# Nanobody variants against arsenate reductase

This site on bacterial arsenate reductase poses a mixed chemical problem. Leucine and isoleucine side chains lie among polar helix ends, beside a C-terminal tail that finishes in histidine and aspartate. A binder has to cover the nonpolar surface while compensating the polar groups for any water it displaces.

The target sequence is: MSVTIYHNPRCSKSRAALQLLKENGIECEVVEYLKSPPSAERLDAIIRLLGMEPRALMRKNEAPYKTENLADQSLSREQLIAAMIKNPVLIERPIVFTETGATLGRPPENVLQTPGLHD

The starting nanobody (VHH) is: EVQLLESGGGLVQPGGSLRLSCAASGFTINEYLVSWVRQAPGKGPEWVSGIAPGSDNTYYAASVKGRFTISRDNSKNTLYLQMNSLRAEDTAVYYCARIRRRLSEKRSGPRGQGTLVTVSS

A model of the two together, with the target as the first chain:
Amino acid sequence: MSVTIYHNPRCSKSRAALQLLKENGIECEVVEYLKSPPSAERLDAIIRLLGMEPRALMRKNEAPYKTENLADQSLSREQLIAAMIKNPVLIERPIVFTETGATLGRPPENVLQTPGLHD
Amino acid sequence: EVQLLESGGGLVQPGGSLRLSCAASGFTINEYLVSWVRQAPGKGPEWVSGIAPGSDNTYYAASVKGRFTISRDNSKNTLYLQMNSLRAEDTAVYYCARIRRRLSEKRSGPRGQGTLVTVSS
């Protein structure tokens, strides 16, 4: 079973989460999603694993949230996901996921809760 | 063979306390992140708490932080969970679990029966 972290090296919580995984002996694939954004299908699957609504994963202080009017409650799930793929800075980080689960590392120690990390 | 055996559950009133134990065999408990996971009736598993290998670093789910304390005794190869200020929503079967370090690492054996904690007035 693989473990993946969606990582931003400029984010202190993202760095802390990665360090926490390493210190606890957990090998993970590090993906810099700002350089290599996921597909809409991949992001949709991750959001479902997180148990969140798409808008809850968005960084609402980023300019695209306002300029694309993403607070509009009439926007569909697909439109919200597409906005995050178009504007990856909107995606809250870090996200740690396996085939069976995902967590948002805020606070960073939450990543230890990720389903699939334990036997 | 890796085995984890849970005990210490029971019926307790809200506000009460229990101490759970998890006896480990087939591995050295201090070499892995080891955790408590609970499963309430009709719900999926919920991670509760973990303790880091080789250190005193402990981690808690928000729902239990401040009420539960994880610890271990390396001489007995045993993990503990002290549960205080128990609430009805803490009712669940509690299991201990070992974190998998890599995909190639052998899975632990079957999860034990767990230990039932029932919080009811």

Nothing here is measured; every structure and outcome is predicted. Numbering runs sequentially along each chain, with no antibody scheme. Target residues are labelled as such, and all others belong to the binder.

## The helical face and the tail histidine

Trial 1 makes P53R in CDR2, where the proline rests against target N24. With P53R in place, the binder is predicted to bind better. Arginine keeps that packing and adds hydrogen bonds to the backbone of target E23 and, through its own backbone, to target N24. Satisfying these polar groups near a helix end probably outweighs the loss of a salt bridge between R102 and target E27. P53R is carried forward.

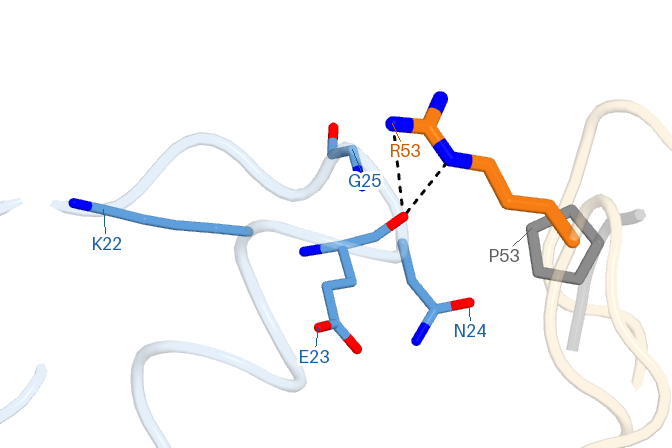
P53R beside target E23 and N24, with the old side chain in gray, the new one in orange and target residues in blue. These views use one predicted model apiece and draw its polar contacts as dashes; a bond that most other predictions lack is treated as absent in the text.

Trial 2 combines L33G and I99A. L33 in CDR1 touches target N24 and L112, while I99 in CDR3 lies against target I26, L117 and H118. The pair is predicted to make binding far worse, and no reliable pose emerges. Removing so much nonpolar surface likely hollows out the interface, though neither mutation can be blamed individually.

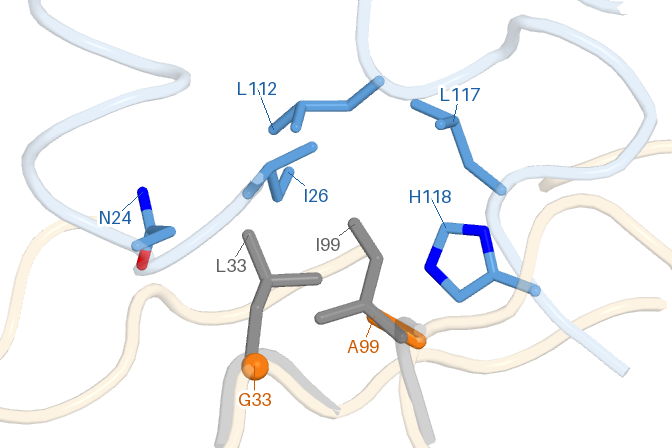
L33G and I99A laid onto the earlier design's pose, with target N24, I26, L112, L117 and H118.

Trial 3 pairs I99W, at the same nonpolar patch, with S108H, where the serine grazes target D119. The variant is predicted to underperform the best design so far. Tryptophan keeps target L117 and H118 but trades target I26 for L112, and H108 meets target D119. The indole may fit less well than isoleucine, but its effect is not isolated.

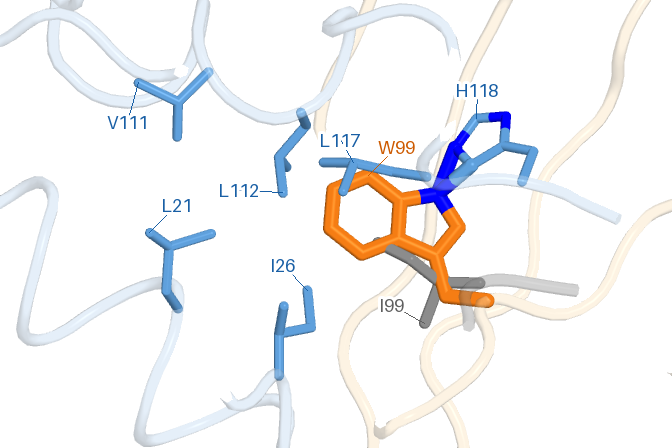
I99W among target I26, L112, L117 and H118.

Trial 4 makes S35M in CDR1, where the serine sits against target H118 and hydrogen-bonds to it. With methionine here, the binder is expected to bind worse. The packing survives but the hydrogen bond does not, suggesting that the imidazole prefers a small polar partner.

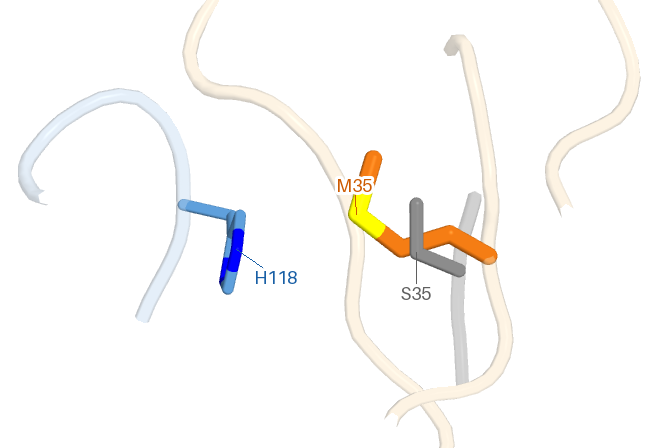
S35M next to target H118.

Trial 5 makes Y59P in CDR2, where the tyrosine spans target L20, E109 and L112. The mutation makes predicted binding far worse, and the binder cannot be placed with confidence. Proline lacks the broad ring that bridges these helices, and it may also distort the binder's backbone.

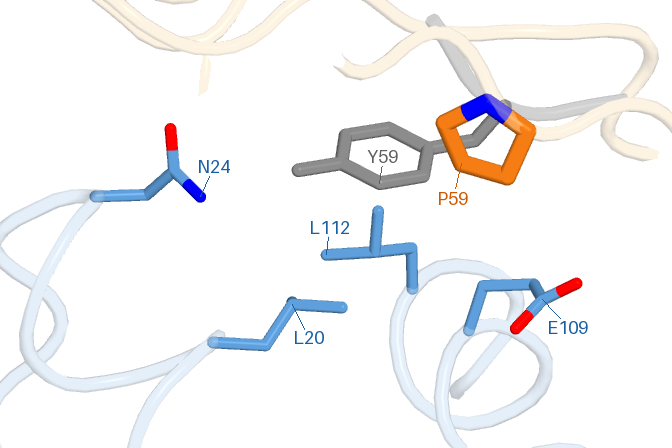
Y59P laid onto the earlier design's pose, with target L20, E109 and L112.

Trial 6 makes A52Y in CDR2, where the alanine only brushes target N24. The variant is computed to fall far behind the best design so far. With no trustworthy pose to inspect, one possible explanation is that a tyrosine ring has no room so near the helix.

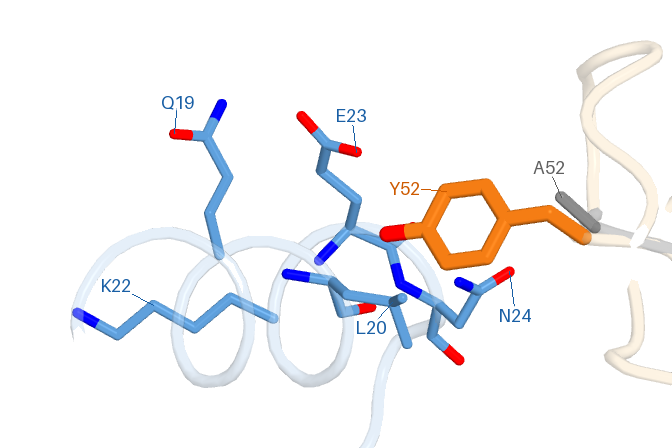
A52Y laid onto the earlier design's pose, with target L20, E23 and N24.

## The rim and the terminal aspartate

Trial 7 combines S55T in CDR2 with S108K in CDR3. S55 has no lasting contact with the target, and S108 lightly touches target D119. With both in place, the binder is predicted to bind better. Neither new side chain holds a steady contact, so the contacts do not explain the gain. Lysine might attract the acidic tail from a distance, but either mutation could be responsible. Both are carried forward.

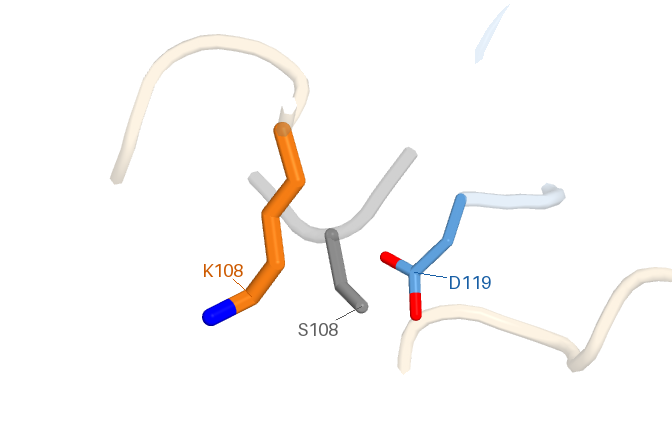
S108K and target D119.

Trial 8 makes R98L in CDR3. The arginine engages target D119 through packing, a salt bridge and a hydrogen bond between backbones. R98L is predicted to make binding far worse. Leucine merely skims target L117 and H118, and R100 loses contacts with target G116, L117 and H118. New contacts elsewhere, including V37 and W47 against target H118, apparently cannot replace the grip on the aspartate.

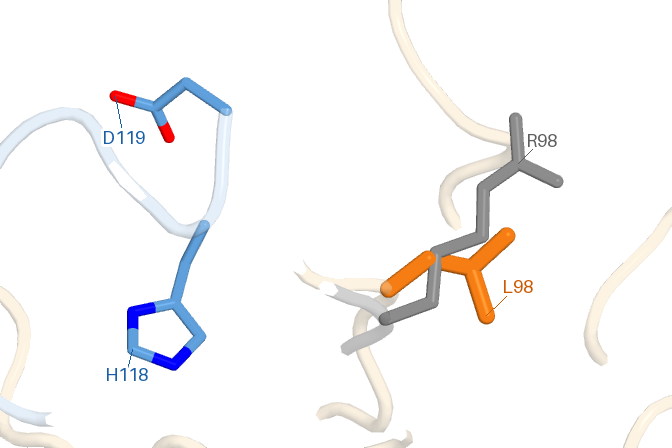
R98L beside target H118 and D119.

Trial 9 combines L33T and A52S. L33 rests on target N24 and L112, and A52 just reaches target N24. The pair is predicted to underperform the best design so far by a wide margin, with no dependable pose. Both mutations put hydroxyls where burial may be costly, but their effects cannot be separated.

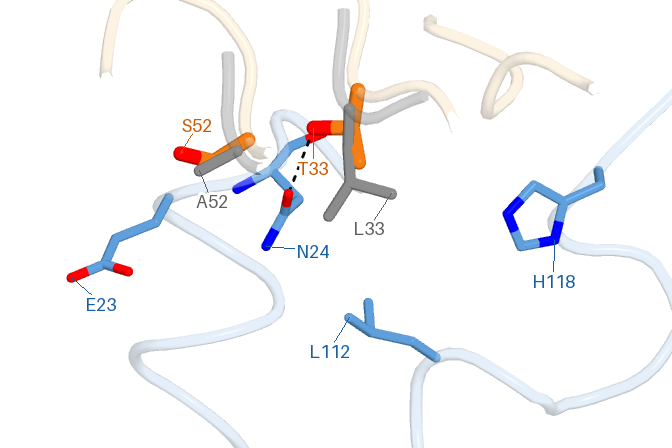
L33T and A52S with target E23, N24, L112 and H118.

Trial 10 makes R100N in CDR3. The arginine lies along target L117, H118 and D119 and hydrogen-bonds to the backbones of target G116 and L117. With R100N in place, modelled binding is worse. Asparagine offers only a hydrogen bond to target D119, although R101 gains contacts with target G25 and E27. The shorter, neutral side chain probably covers too little of the tail.

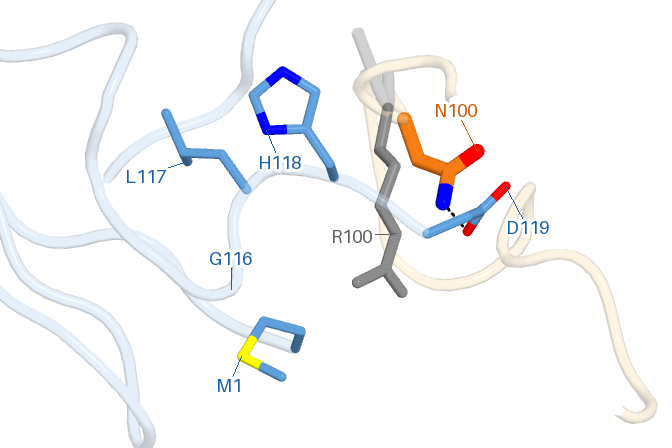
R100N beside target G116, L117, H118 and D119.

Trial 11 makes N57K in CDR2, where the asparagine has no persistent target contact. The mutation is predicted to make binding better. Lysine comes just within reach of target E23, so charge attraction is plausible, though the contact is faint. Elsewhere R101 settles against target G25, while R98 loses its packing on target D119 and R100 its hydrogen bond to target G116. N57K is carried forward.

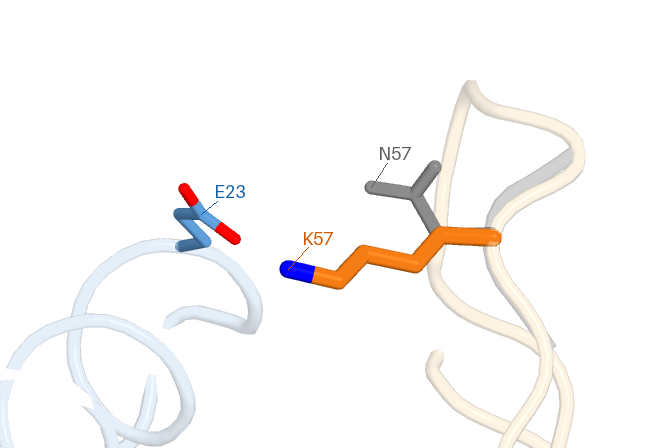
N57K and target E23.

## The helix end and the CDR3 contact with the tail

Trial 12 makes R100S. In the best design so far, R100 covers target L117 through D119, pairs backbones with target L117 and forms a salt bridge with target D119. The variant is predicted to underperform that design. Serine keeps none of these contacts and only grazes target I26, again suggesting a need for reach and positive charge.

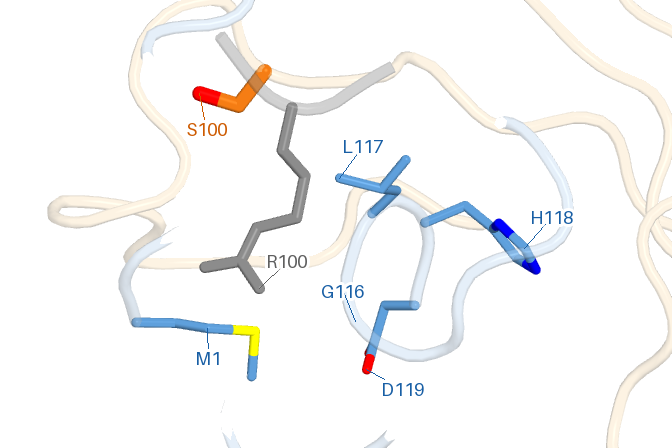
R100S with target L117, H118 and D119.

Trial 13 makes R53Y, replacing the arginine that hydrogen-bonds to target E23 and N24. With tyrosine here, the binder is expected to bind far worse. Y53 leans on target N24, but the hydrogen bonds are gone. A rigid ring probably cannot adapt to the helix end as the flexible arginine does.

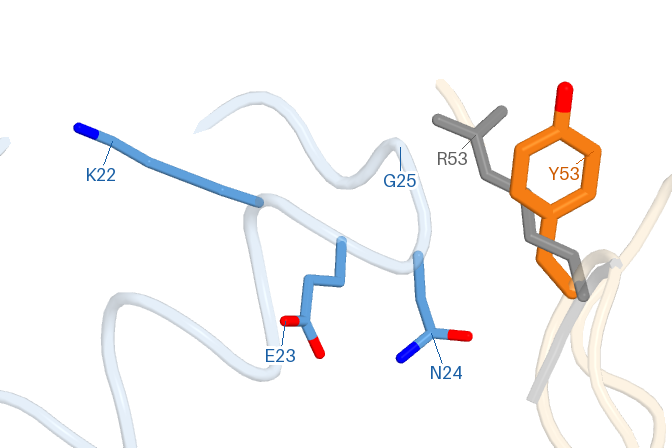
R53Y beside target E23 and N24.

Trial 14 combines R53I and R100Y, changing the arginines at target E23 and N24 and along the target's tail. Together they make predicted binding far worse. I53 retains the contacts with target N24 but not the bond to target E23, and Y100 keeps only packing on target D119. Lost polar contacts at either site could account for the result.

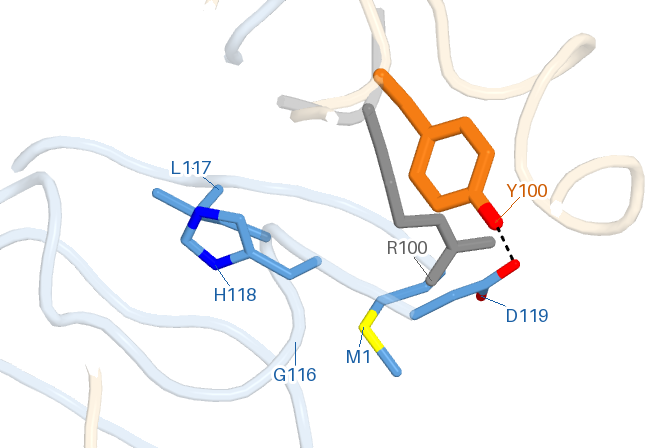
R100Y with target G116, L117, H118 and D119.

Trial 15 makes I99N, where the isoleucine sits among target I26, L117 and H118. The variant is computed to trail the best design so far by a large margin. Asparagine still touches target I26 and gains a hydrogen bond to the backbone of target N24, but it lets go of target L117 and H118. A97 and R100 also lose packing on the tail. An amide seems a poor match for this largely nonpolar patch, even when it finds a bonding partner.

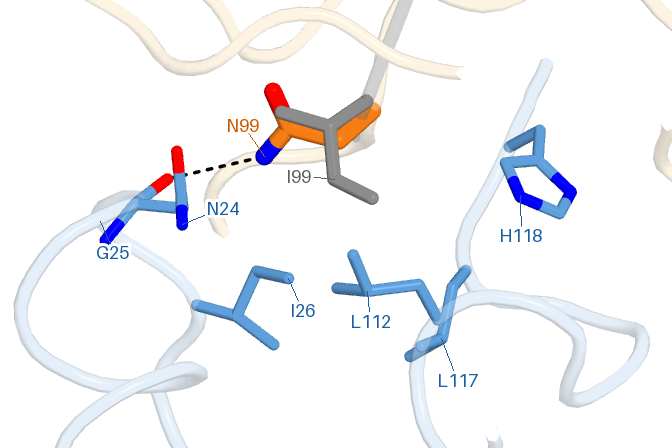
I99N among target N24, I26, L117 and H118.

Trial 16 makes R53A, again at the arginine bonded to target E23 and N24. With R53A in place, predicted binding is worse. Alanine makes only a glancing contact with target N24, and R101 leaves target G25. The drop is smaller than with tyrosine, perhaps because alanine loses the hydrogen bonds without adding awkward bulk.

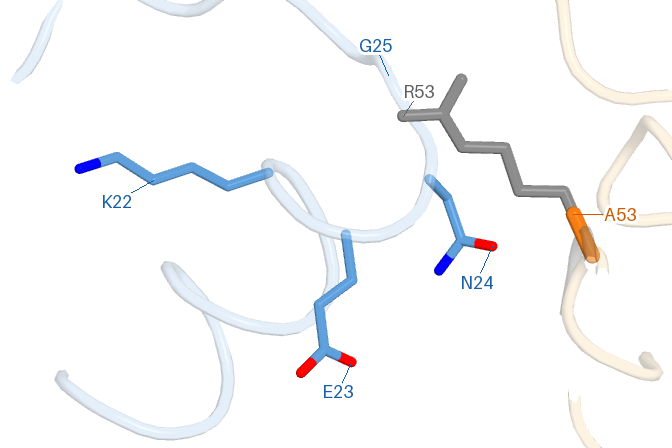
R53A beside target E23, N24 and G25.

Trial 17 makes R98P, where the arginine holds target D119 by a salt bridge and a backbone hydrogen bond. The mutation is predicted to make binding far worse. Proline has no stable target contact, and the pose shifts: target H118 packs against V37 and W47 instead of S35 and A97, and L33 leaves target L112. Proline lacks both the charge and a backbone NH. Since leucine also fares badly, the missing arginine side chain is the likely common cause.

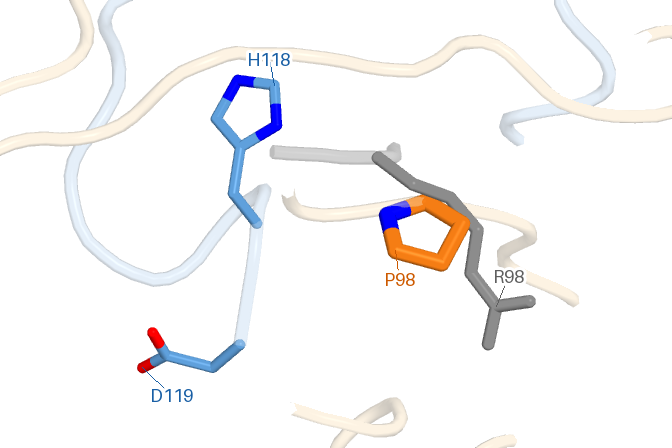
R98P with target H118 and D119.

Trial 18 combines R53A, at the contact with target E23 and N24, and I99L, at the contact with target I26, L117 and H118. The pair is predicted to underperform the best design so far. A53 again only brushes target N24, while L99 keeps the isoleucine's partners and adds target N24. R53A alone gives the same kind of outcome, so leucine may be tolerated, though nothing shows that it helps.

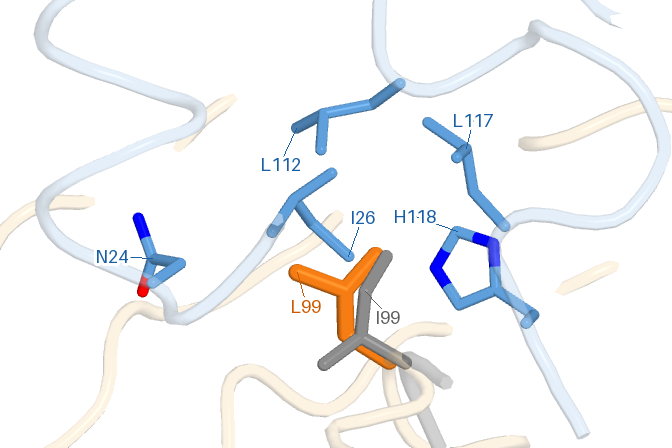
I99L among target N24, I26, L117 and H118.

Trial 19 makes R100Y alone, at the arginine that runs along target L117, H118 and D119. With this mutation in place, the binder is expected to bind far worse. Tyrosine scarcely meets target L117 and D119, and the salt bridge and backbone pairing disappear. It fares worse than asparagine or serine, suggesting that the ring adds a poor fit to the loss of charge. R100Y could therefore explain trial 14 by itself, leaving the effect of R53I unresolved.

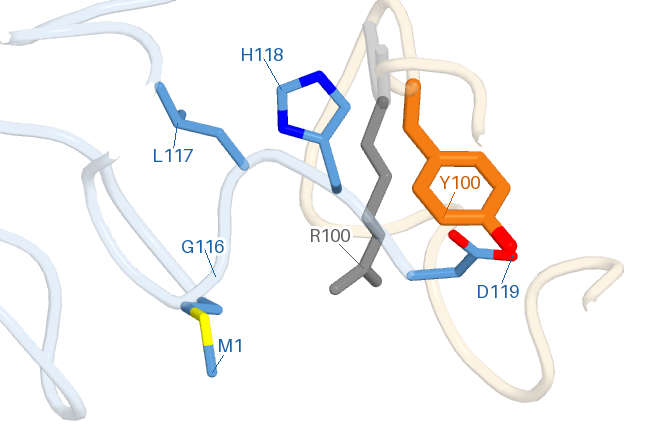
R100Y beside target L117, H118 and D119.

## The whole interface

The best design overall carries P53R, S55T, N57K and S108K, and it is predicted to bind far better than the start, in a confidently modelled pose.

Its sequence is: EVQLLESGGGLVQPGGSLRLSCAASGFTINEYLVSWVRQAPGKGPEWVSGIARGTDKTYYAASVKGRFTISRDNSKNTLYLQMNSLRAEDTAVYYCARIRRRLSEKRKGPRGQGTLVTVSS

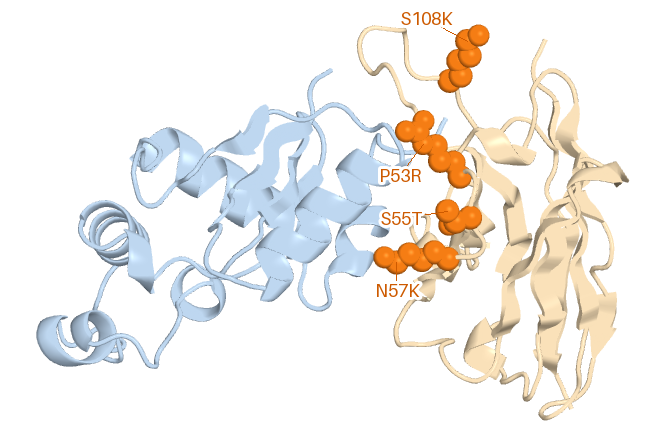
The final complex, with the target in pale blue, the binder in pale orange and the side chains that differ from the start as orange spheres.

The predictions favor a binder that holds both the target's tail and its helical face. At the tail, they favor arginines at 98 and 100, which combine backbone pairing with salt bridges to target D119, and a small hydrogen-bonding side chain at 35 for target H118. Position 99 is best filled by an aliphatic residue, isoleucine or possibly leucine, against target I26 and L117.

On the helices, they favor arginine at 53 to reach the backbone of target E23, and tyrosine at 59 across target L20, E109 and L112. Keeping leucine at 33 also looks prudent, although it is changed only alongside other mutations. Lysine near acidic residues at the rim is favored at 57 and possibly at 108.

The predictions disfavor neutral replacements for the arginines at 53, 98 and 100, and a polar residue at 99. Tyrosine at 52, 53 or 100, proline at 59 or 98, leucine at 98 and asparagine at 99 carry the largest predicted costs among the single mutations.